# Side-chain swaps in a nanobody against a Terrabacteria metalloprotease

The nanobody covered a mostly helical surface of its target, a metalloprotease from the Terrabacteria group (the sequence may represent a single domain). Two helical stretches presented hydrophobic side chains among charged and polar ones, with a short loop and several strand residues alongside.

Target sequence: MRISFERTGGFAGISKKTTLDTATLPPKEAKELPVLVEAADLFQLPEKITSSHPQSDRFQYKLTIEDNGKQHTVTVSETALPGTLRPLIEWLNHTAQKKS

Starting nanobody: QVQLVESGGGMVQPGGSLRLSCAASGFTFSDYSMSWVRRAPGKGPEWVSYILRLLNITDYADSVKGRFTISRDNAKNTLYLQMNSLKPEDTALYYCARNRPFGYPGEYDIWGQGTQVTVSS

Backbone model:
């Protein structure tokens, strides 16, 4: 399972992109990622999730998940983030920091 | 009023144990991932541990891994840190912190006032 993660927007408009692969992650993180992806139901989420209240200073997240030849991309604004997707994003941010 | 209140700190000898508690109020505790952060004398903040809101996924700083255990009780709106095999370098003011929902690592939107842990012979 491979996930690419990108946060864009905010004041400076700078993006950071990270790719994690269960084949190269430590054993603990390699087991956690599939569980978080399943809990978020990521493959079934719409490709674009936006708020009905536009806000120019908010972050956007772009996630691309690849597993067993299936690929799915979700772009979500911070203000419209599904509650089940928050733990995955928080985990991705934390895990990317540890993987220098 | 959103509030985090730490307790359970004190003085302990090396090798001893303490259990920290953090009482949360004024928000839906179960909706948030939570962290412990410590500040040793003369040093900046150091992340200790977190627990995600979902699936009890936890992680620890390398310096405390295997000795500290983070847990939560959503029914009591309480976060815990069990600290075993304490060392003098664990001496610090320990803060409970609420993770920002969209946050980068180390982004917290609510902090407690901290509880002092002192480990000395």
């Amino acid at each position: 399972m491979r996930i690419s993660f990108e946060r864009t927007g905010g004041f400076a408009g700078i993006s950071k992109k990270t790719t994690l692969d269960t084949a190269t992650l430590p054993p603990k993180e390699a087991k956690e990622l599939p569980v978080l992806v399943e809990a978020a139901d990521l493959f079934q989420l719409p490709e674009k999730i936006t708020s009905s209240h536009p806000q120019s200073d908010r972050f956007q997240y772009k996630l691309t998940i690849e597993d067993n030849g299936k690929q799915h991309t979700v772009t979500v604004s911070e203000t419209a983030l599904p509650g089940t997707l928050r733990p995955l994003i928080e985990w991705l941010n934390h895990t990317a920091q540890k993987k220098s | 009023q959103v509030q985090l209140v730490e307790s359970g700190g004190g003085m302990v000898q090396p090798g001893g144990s303490l259990r920290l508690s953090c009482a949360a109020s004024g928000f839906t505790f179960s909706d948030y991932s939570m962290s412990w952060v410590r500040r040793a004398p003369g040093k900046g903040p150091e992340w200790v541990s977190y627990i995600l809101r979902l699936l009890n996924i936890t992680d620890y700083a390398d310096s405390v891994k295997g000795r500290f255990t983070i847990s939560r009780d959503n029914a009591k709106n309480t976060l815990y840190l069990q600290m075993n095999s304490l060392k003098p370098e664990d001496t610090a003011l320990y803060y409970c912190a609420r993770n920002r929902p969209f946050g980068y690592p180390g982004e917290y939107d609510i902090w407690g006032q901290g509880t002092q842990v002192t480990v000395s012979s």

All structures and effects on binding came from computation, not from experiment. Each mutant was made from, and compared with, the working design, meaning the best design up to that point. Residues are numbered sequentially along each chain rather than by an antibody convention.

## Ser33→Tyr

Ser33, in the binder's CDR1 loop, formed a hydrogen bond with target Glu90. The swap to tyrosine was predicted to destabilize the complex and was dropped. The mutant could not be placed reliably on the target, so its contacts were unknown. Tyrosine carries its hydroxyl much farther out than serine does, and may have been too long to preserve the bond.

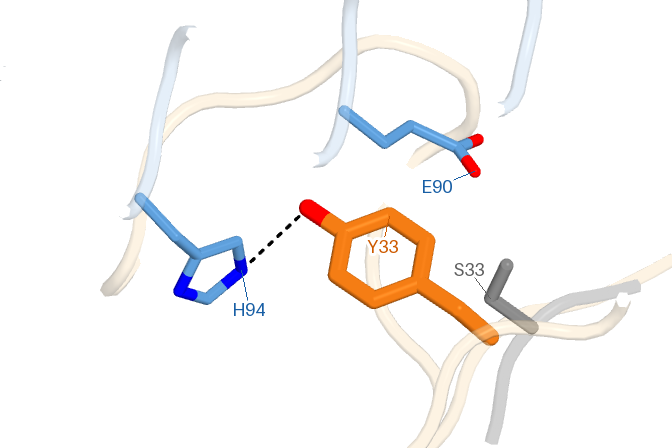
Ser33→Tyr, with the old side chain in gray, the new one in orange, and target Glu90 and His94 in blue. Here and below, any dashes link polar atoms that lie close in one sampled model; the text counts only contacts that most of the models share.

## Tyr104→Asp

In CDR3, Tyr104 hydrogen-bonded to target Arg7 and lay against both Arg7 and Asn93. Predicted affinity was higher with aspartate, and this mutant became the working design. Asp104 only grazed Arg7, while binder Arg100 no longer sat close to that arginine. A better charge balance beside a basic patch may have helped, although such slender contact did not fully explain the gain.

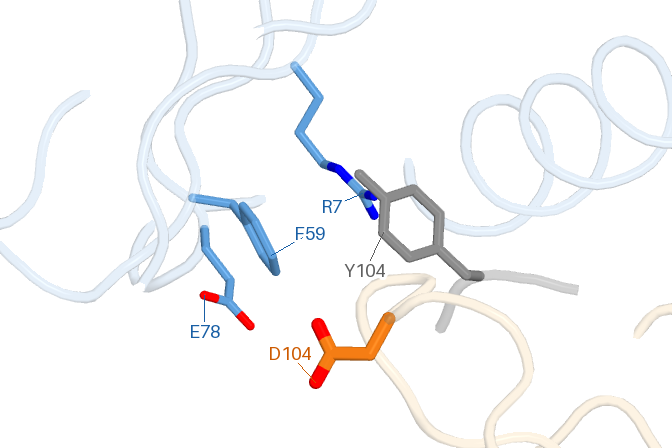
Tyr104→Asp, with the old binder overlaid on the new pose, near target Arg7, Phe59 and Glu78.

## Leu55→Phe

Leu55 in CDR2 rested against target Val35. Phenylalanine left predicted affinity about the same, so leucine stayed. The ring kept the Val35 contact and also reached target Ala39, suggesting that there was room for a larger hydrophobic group but little reward for filling it.

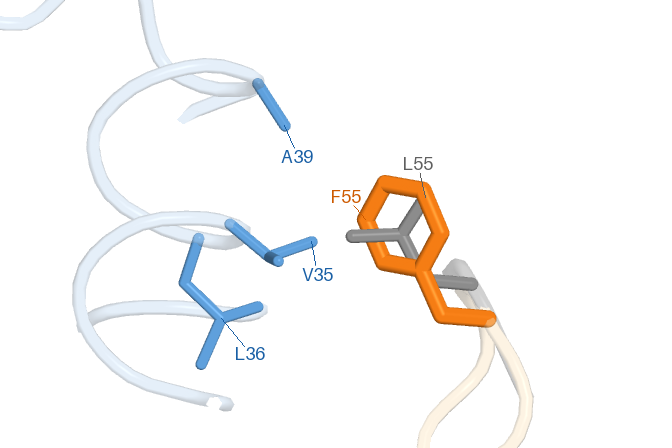
Leu55→Phe beside target Val35, Leu36 and Ala39.

## Tyr50→Asn

The CDR2 residue Tyr50 lay against target His94. With asparagine in its place, predicted affinity was far lower, and tyrosine was retained. No dependable model of the bound mutant emerged. A short polar amide probably could not replace the broad surface that an aromatic ring offers a histidine.

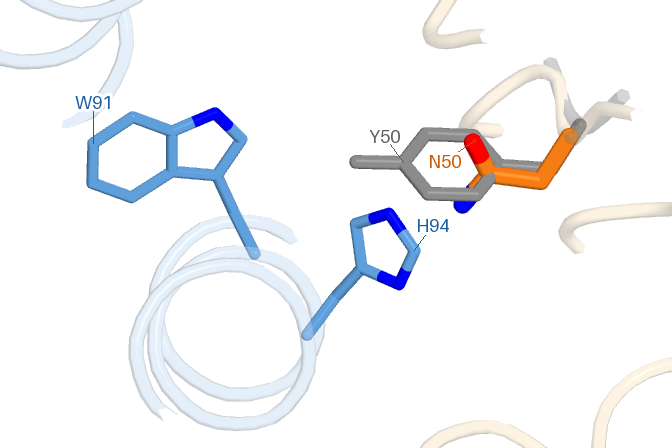
Tyr50→Asn with target Trp91 and His94.

## Phe102→Tyr

In the working design, Phe102 of CDR3 touched target Glu78 and Leu81 and made a backbone hydrogen bond to Tyr61. The swap to tyrosine was predicted to stabilize the complex and was carried forward. Tyr102 lay against target Leu81, Arg86 and Ile89, and its backbone now bonded to Glu90 and Asn93. The added hydroxyl may have favored a different seating of the loop, one that kept hydrophobic contact while pairing the backbone with the helix.

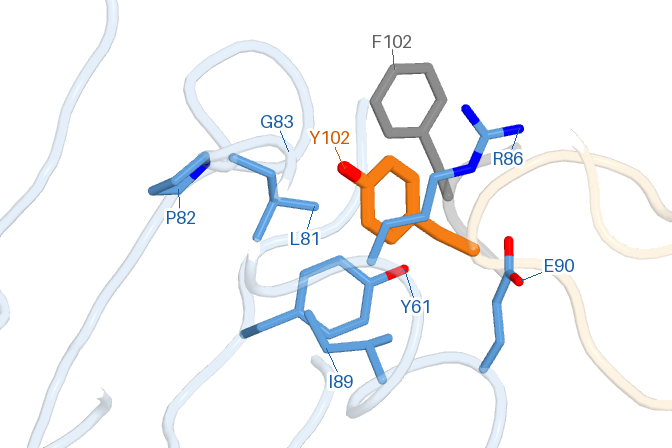
Phe102→Tyr among target residues including Tyr61, Leu81, Arg86, Ile89 and Glu90.

## Leu52→Tyr

Leu52 in CDR2 made hydrophobic contact with target Trp91. Tyrosine here was predicted to destabilize the complex severely and was not adopted. The bound arrangement was too uncertain to interpret, but the long, rigid side chain may not have fitted the space that leucine occupied.

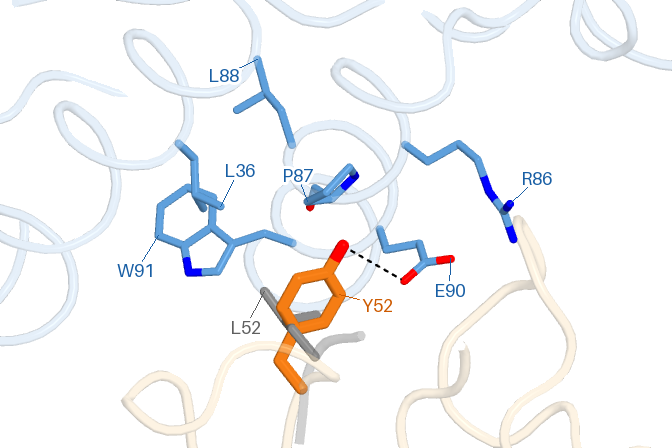
Leu52→Tyr with target residues including Leu36, Pro87, Glu90 and Trp91.

## Ile57→Phe

Ile57 of CDR2 sat against target Glu32 and Leu36. Predicted affinity hardly moved with phenylalanine, and the working design kept isoleucine. The ring added a contact with target Val35, while binder Leu52 gained Pro87 and binder Leu55 gained Leu36. However, binder Arg53 lost its contact with Pro87, and binder Arg100 came near the like-charged target Arg58. These gains and losses may have cancelled.

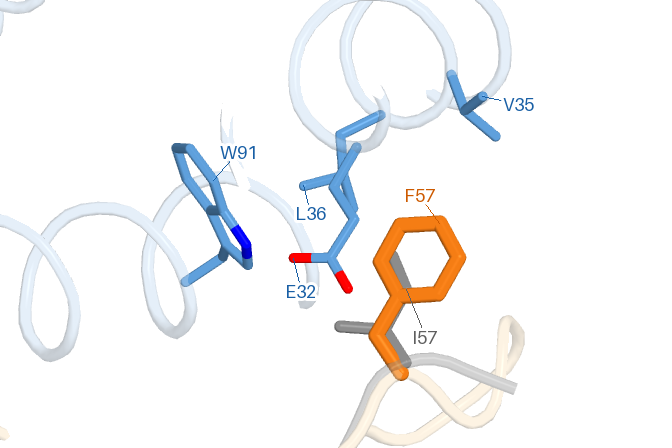
Ile57→Phe beside target Glu32, Val35, Leu36 and Trp91.

## Leu52→Phe

Binder Leu52, still against target Trp91, was changed to phenylalanine. Predicted affinity fell sharply, and the swap was set aside. The mutant had no trustworthy placement on the target. Because phenylalanine lacks the hydroxyl of tyrosine, the shared ring was the likelier source of trouble in both mutants.

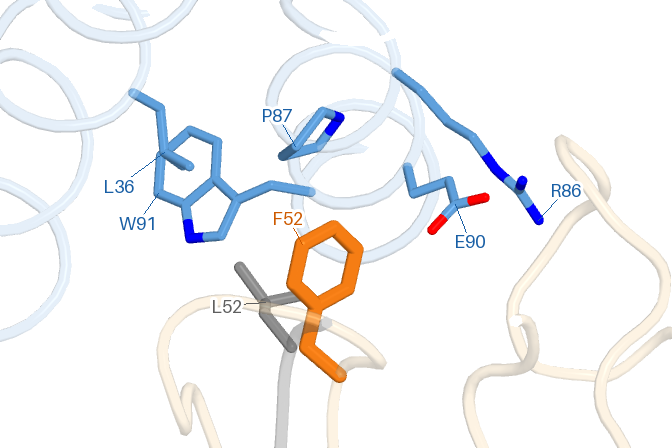
Leu52→Phe with target Leu36, Arg86, Pro87, Glu90 and Trp91.

## Leu52→Ile + Ile57→Gly

This mutant replaced binder Leu52, which touched target Trp91, with isoleucine, and binder Ile57, which touched Glu32 and Leu36, with glycine. The pair was predicted to destabilize the complex greatly, and neither swap was kept. New contacts could not be assigned with confidence. Isoleucine branches closer to the backbone than leucine, whereas glycine removes a side chain and adds flexibility, so either swap or both could have been responsible.

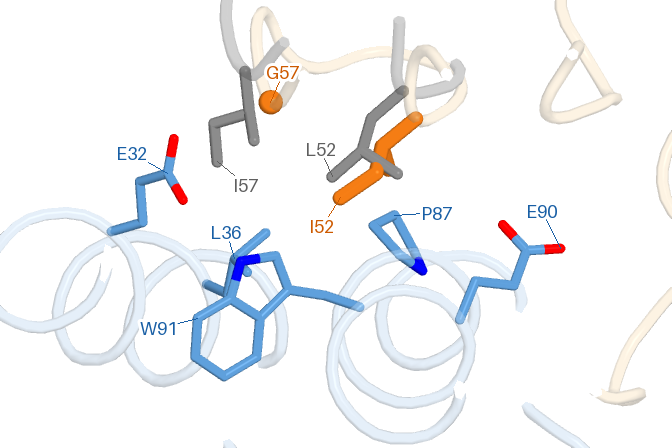
Leu52→Ile + Ile57→Gly with target Glu32, Leu36, Pro87, Glu90 and Trp91.

## Arg53→Ile

Arg53 in CDR2 hydrogen-bonded to the backbone of target Gly83 and leaned on Pro87 and Arg86, close to the positive charge of the latter. Isoleucine gave higher predicted affinity and entered the working design. It kept the Arg86 and Pro87 contacts without the hydrogen bond, while binder Leu52 gained Pro87 and binder Leu55 gained Leu36. Relief of charge repulsion, along with closer packing nearby, probably outweighed the lost bond.

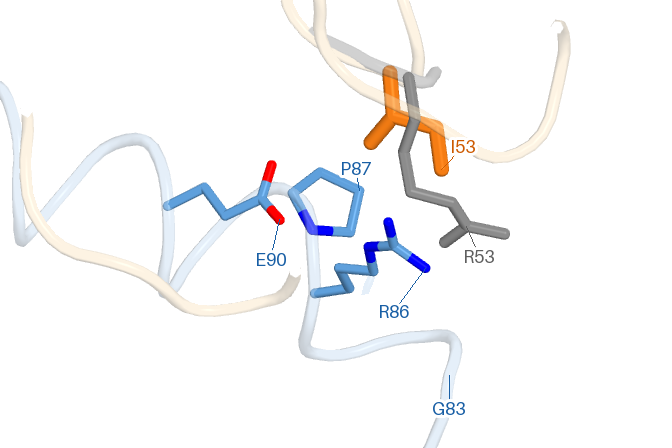
Arg53→Ile near target Gly83, Arg86, Pro87 and Glu90.

## Leu54→Tyr + Ile57→Phe

Two CDR2 residues changed together: Leu54, against target Pro87, became tyrosine, and Ile57, against Glu32 and Leu36, became phenylalanine. The combination was predicted to stabilize the complex, and both swaps were carried forward. Tyr54 stayed on Pro87, and Phe57 added Val35 to the earlier contacts. The rings may have covered the helical surface more fully. Neither could take sole credit, since Phe57 had been neutral in an earlier background and Tyr54 was not tried alone.

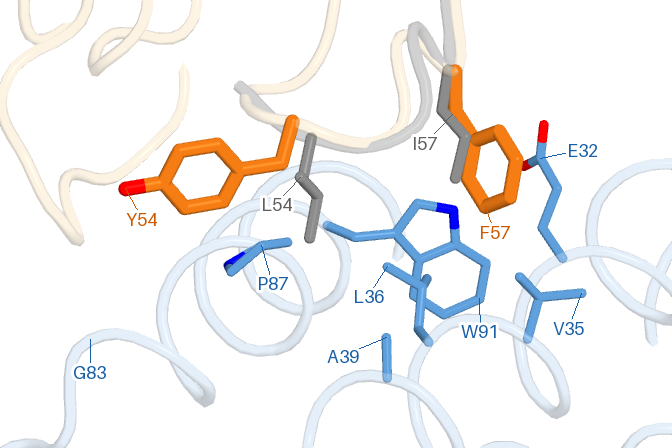
Leu54→Tyr + Ile57→Phe with target residues including Glu32, Val35, Leu36 and Pro87.

## Ile53→Arg

Binder Ile53, in contact with target Arg86 and Pro87, was returned to arginine. Predicted affinity was much lower, so isoleucine remained. No reliable binding geometry was obtained, although renewed repulsion from Arg86 was a plausible cause. Earlier designs had accommodated arginine, so the cost may have depended on the aromatic residues now nearby.

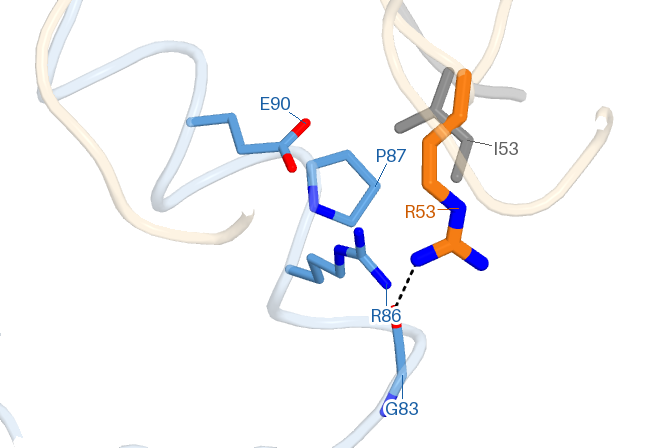
Ile53→Arg near target Gly83, Arg86, Pro87 and Glu90.

## Ile53→Arg + Asp104→Tyr

Binder Ile53 touched target Arg86 and Pro87, and binder Asp104 by now formed salt bridges with target Arg7 and Lys16. Restoring both starting residues was predicted to destabilize the complex strongly, and the working design stood. Arg53 lay against the like-charged Arg86 and lost Pro87, while Tyr104 touched Arg7 and Asn93 without salt bridges.

Elsewhere, binder Tyr54 gained target Leu36 and Ala39, but binder Leu52, Leu55 and Asp59 lost packing against Glu90, Leu36 and His94, respectively. The arginine swap alone had caused a large predicted loss, so it was probably sufficient to explain this one.

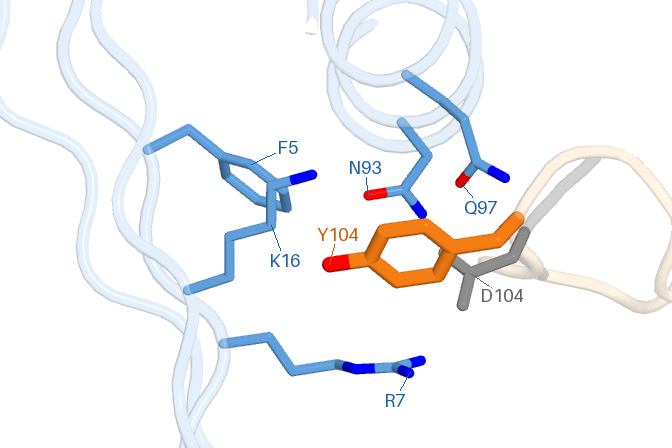
The Asp104→Tyr swap of the double mutant, with target Phe5, Arg7, Lys16, Asn93 and Gln97.

## Leu55→Tyr

Binder Leu55 now rested on target Leu36. Swapping it for tyrosine made no appreciable difference to predicted affinity, and leucine was kept. Tyr55 reached target Val35, Leu36, Ala39 and Pro87, and binder Leu52 also gained Leu36. As with phenylalanine here, wider contact brought no benefit, perhaps because leucine already supplied the useful hydrophobic surface.

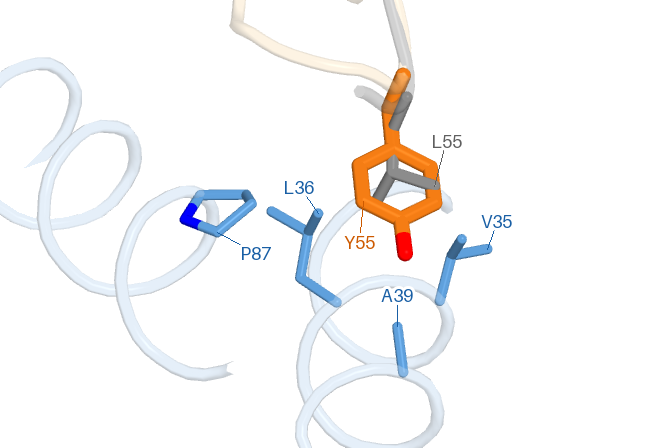
Leu55→Tyr beside target Val35, Leu36, Ala39 and Pro87.

## Asp104→Tyr

Binder Asp104, salt-bridged to target Arg7 and Lys16, was returned to tyrosine on its own. The swap was predicted neither to stabilize nor to destabilize the complex appreciably, and aspartate stayed. Tyr104 lay against Arg7 and Asn93, which may have compensated for the lost charge pairs. The earlier advantage of aspartate thus seemed to depend on the rest of the binder, and the result again pointed to Arg53 as the liability in the double reversion.

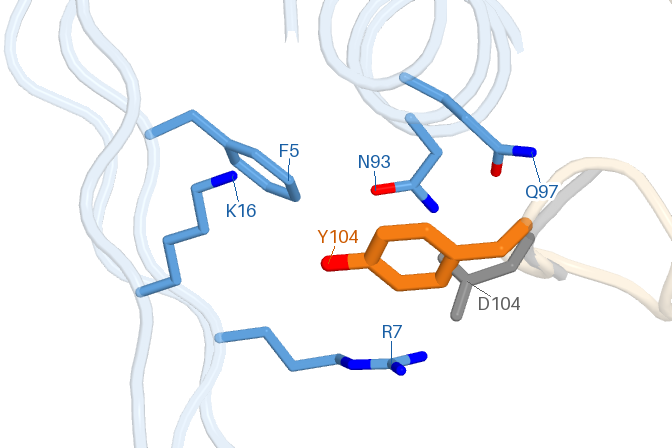
Asp104→Tyr with target Phe5, Arg7, Lys16, Asn93 and Gln97.

## Phe57→Asp

Binder Phe57 covered target Glu32, Val35 and Leu36. Far lower predicted affinity followed the swap to aspartate, which was discarded. Where this mutant would sit remained uncertain. Aspartate presumably removed the hydrophobic cover that both isoleucine and phenylalanine had provided, while bringing a negative charge close to Glu32.

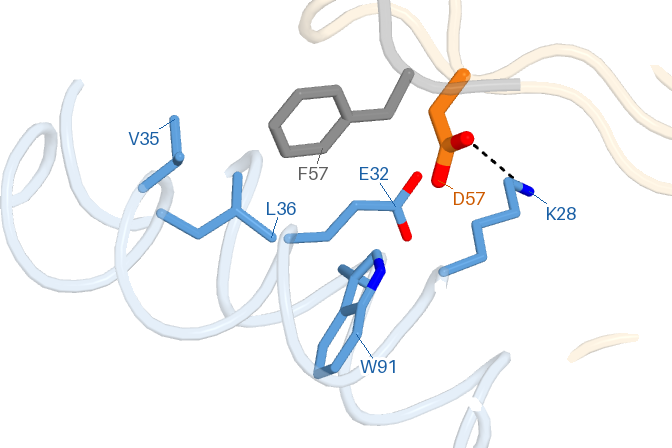
Phe57→Asp near target Lys28, Glu32, Val35, Leu36 and Trp91.

## Asp59→Ser

Asp59 in CDR2 formed a salt bridge with target Lys98 and both touched and hydrogen-bonded to His94, although it lay near the like-charged Glu29. Serine was predicted to destabilize the complex and was not retained. Ser59 made only a hydrogen bond to Lys98, and the binder's framework residue Trp47 also lost contact with His94. The salt bridge and histidine contacts were apparently worth more than relief from Glu29.

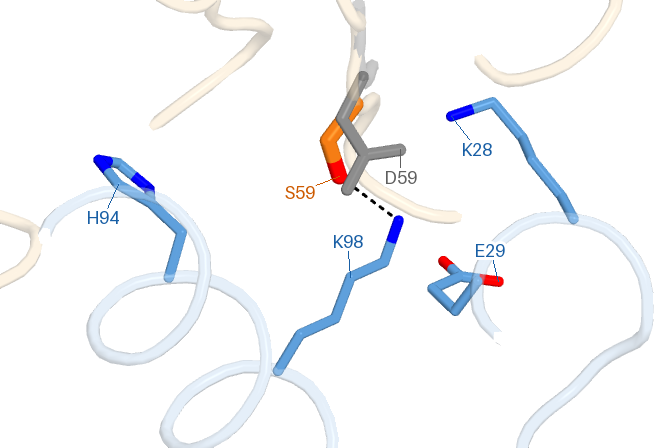
Asp59→Ser with target Lys28, Glu29, His94 and Lys98.

## Asp31→Gln

Asp31 in CDR1 hydrogen-bonded through its backbone to target Arg86. With glutamine, predicted affinity was essentially unchanged, and aspartate was left in place. Gln31 made the same bond, which probably explained why the side chain mattered little.

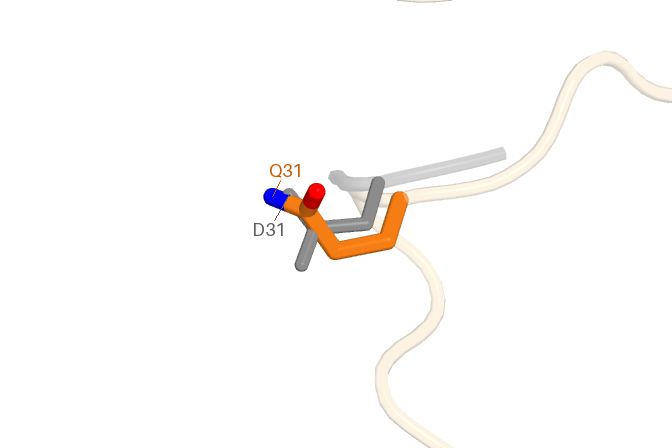
Asp31→Gln, with no target residue near enough to be drawn.

## The final design and what the target wants

The best design carried Arg53→Ile + Leu54→Tyr + Ile57→Phe + Phe102→Tyr + Tyr104→Asp. Its predicted affinity was far higher than that of the starting nanobody, and its interface was modelled with confidence.

Final nanobody: QVQLVESGGGMVQPGGSLRLSCAASGFTFSDYSMSWVRRAPGKGPEWVSYILIYLNFTDYADSVKGRFTISRDNAKNTLYLQMNSLKPEDTALYYCARNRPYGDPGEYDIWGQGTQVTVSS

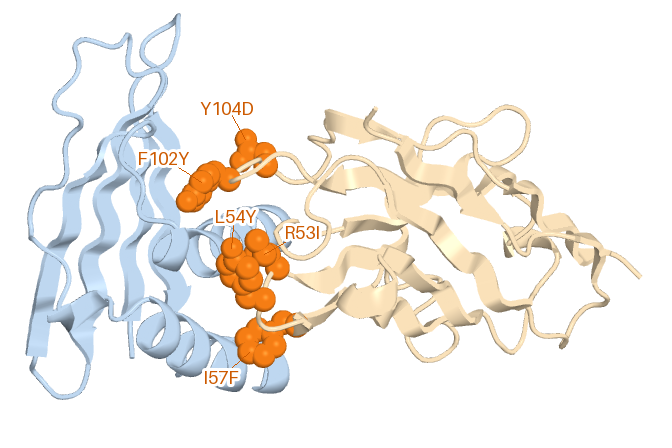
The whole final complex, with the target in pale blue, the binder in pale orange, and side chains that differ from the start as orange spheres.

The predictions favored a largely hydrophobic CDR2 spread over target Val35, Leu36, Pro87 and Trp91. Binder position 52 did best with leucine, and position 53 with nonpolar isoleucine beside target Arg86. Position 57 accepted isoleucine or phenylalanine, with Phe57 and Tyr54 favored as a pair. Around this patch, the preferred binder residues were a small Ser33 for target Glu90, an aromatic Tyr50 for His94, and an acidic Asp59 for His94 and Lys98.

In CDR3, the predictions favored Tyr102, which in the final model lay against target Leu81, Arg86 and Ile89 and hydrogen-bonded to the backbone of Pro82. Position 104 ultimately accepted either aspartate or tyrosine opposite target Arg7. Rings at binder position 55 and glutamine at 31 were tolerated without gain.

The binder changes that the predictions argued against were rings at 33 or 52, a positive charge at 53, a negative charge at 57, and loss of the ring at 50 or the carboxylate at 59.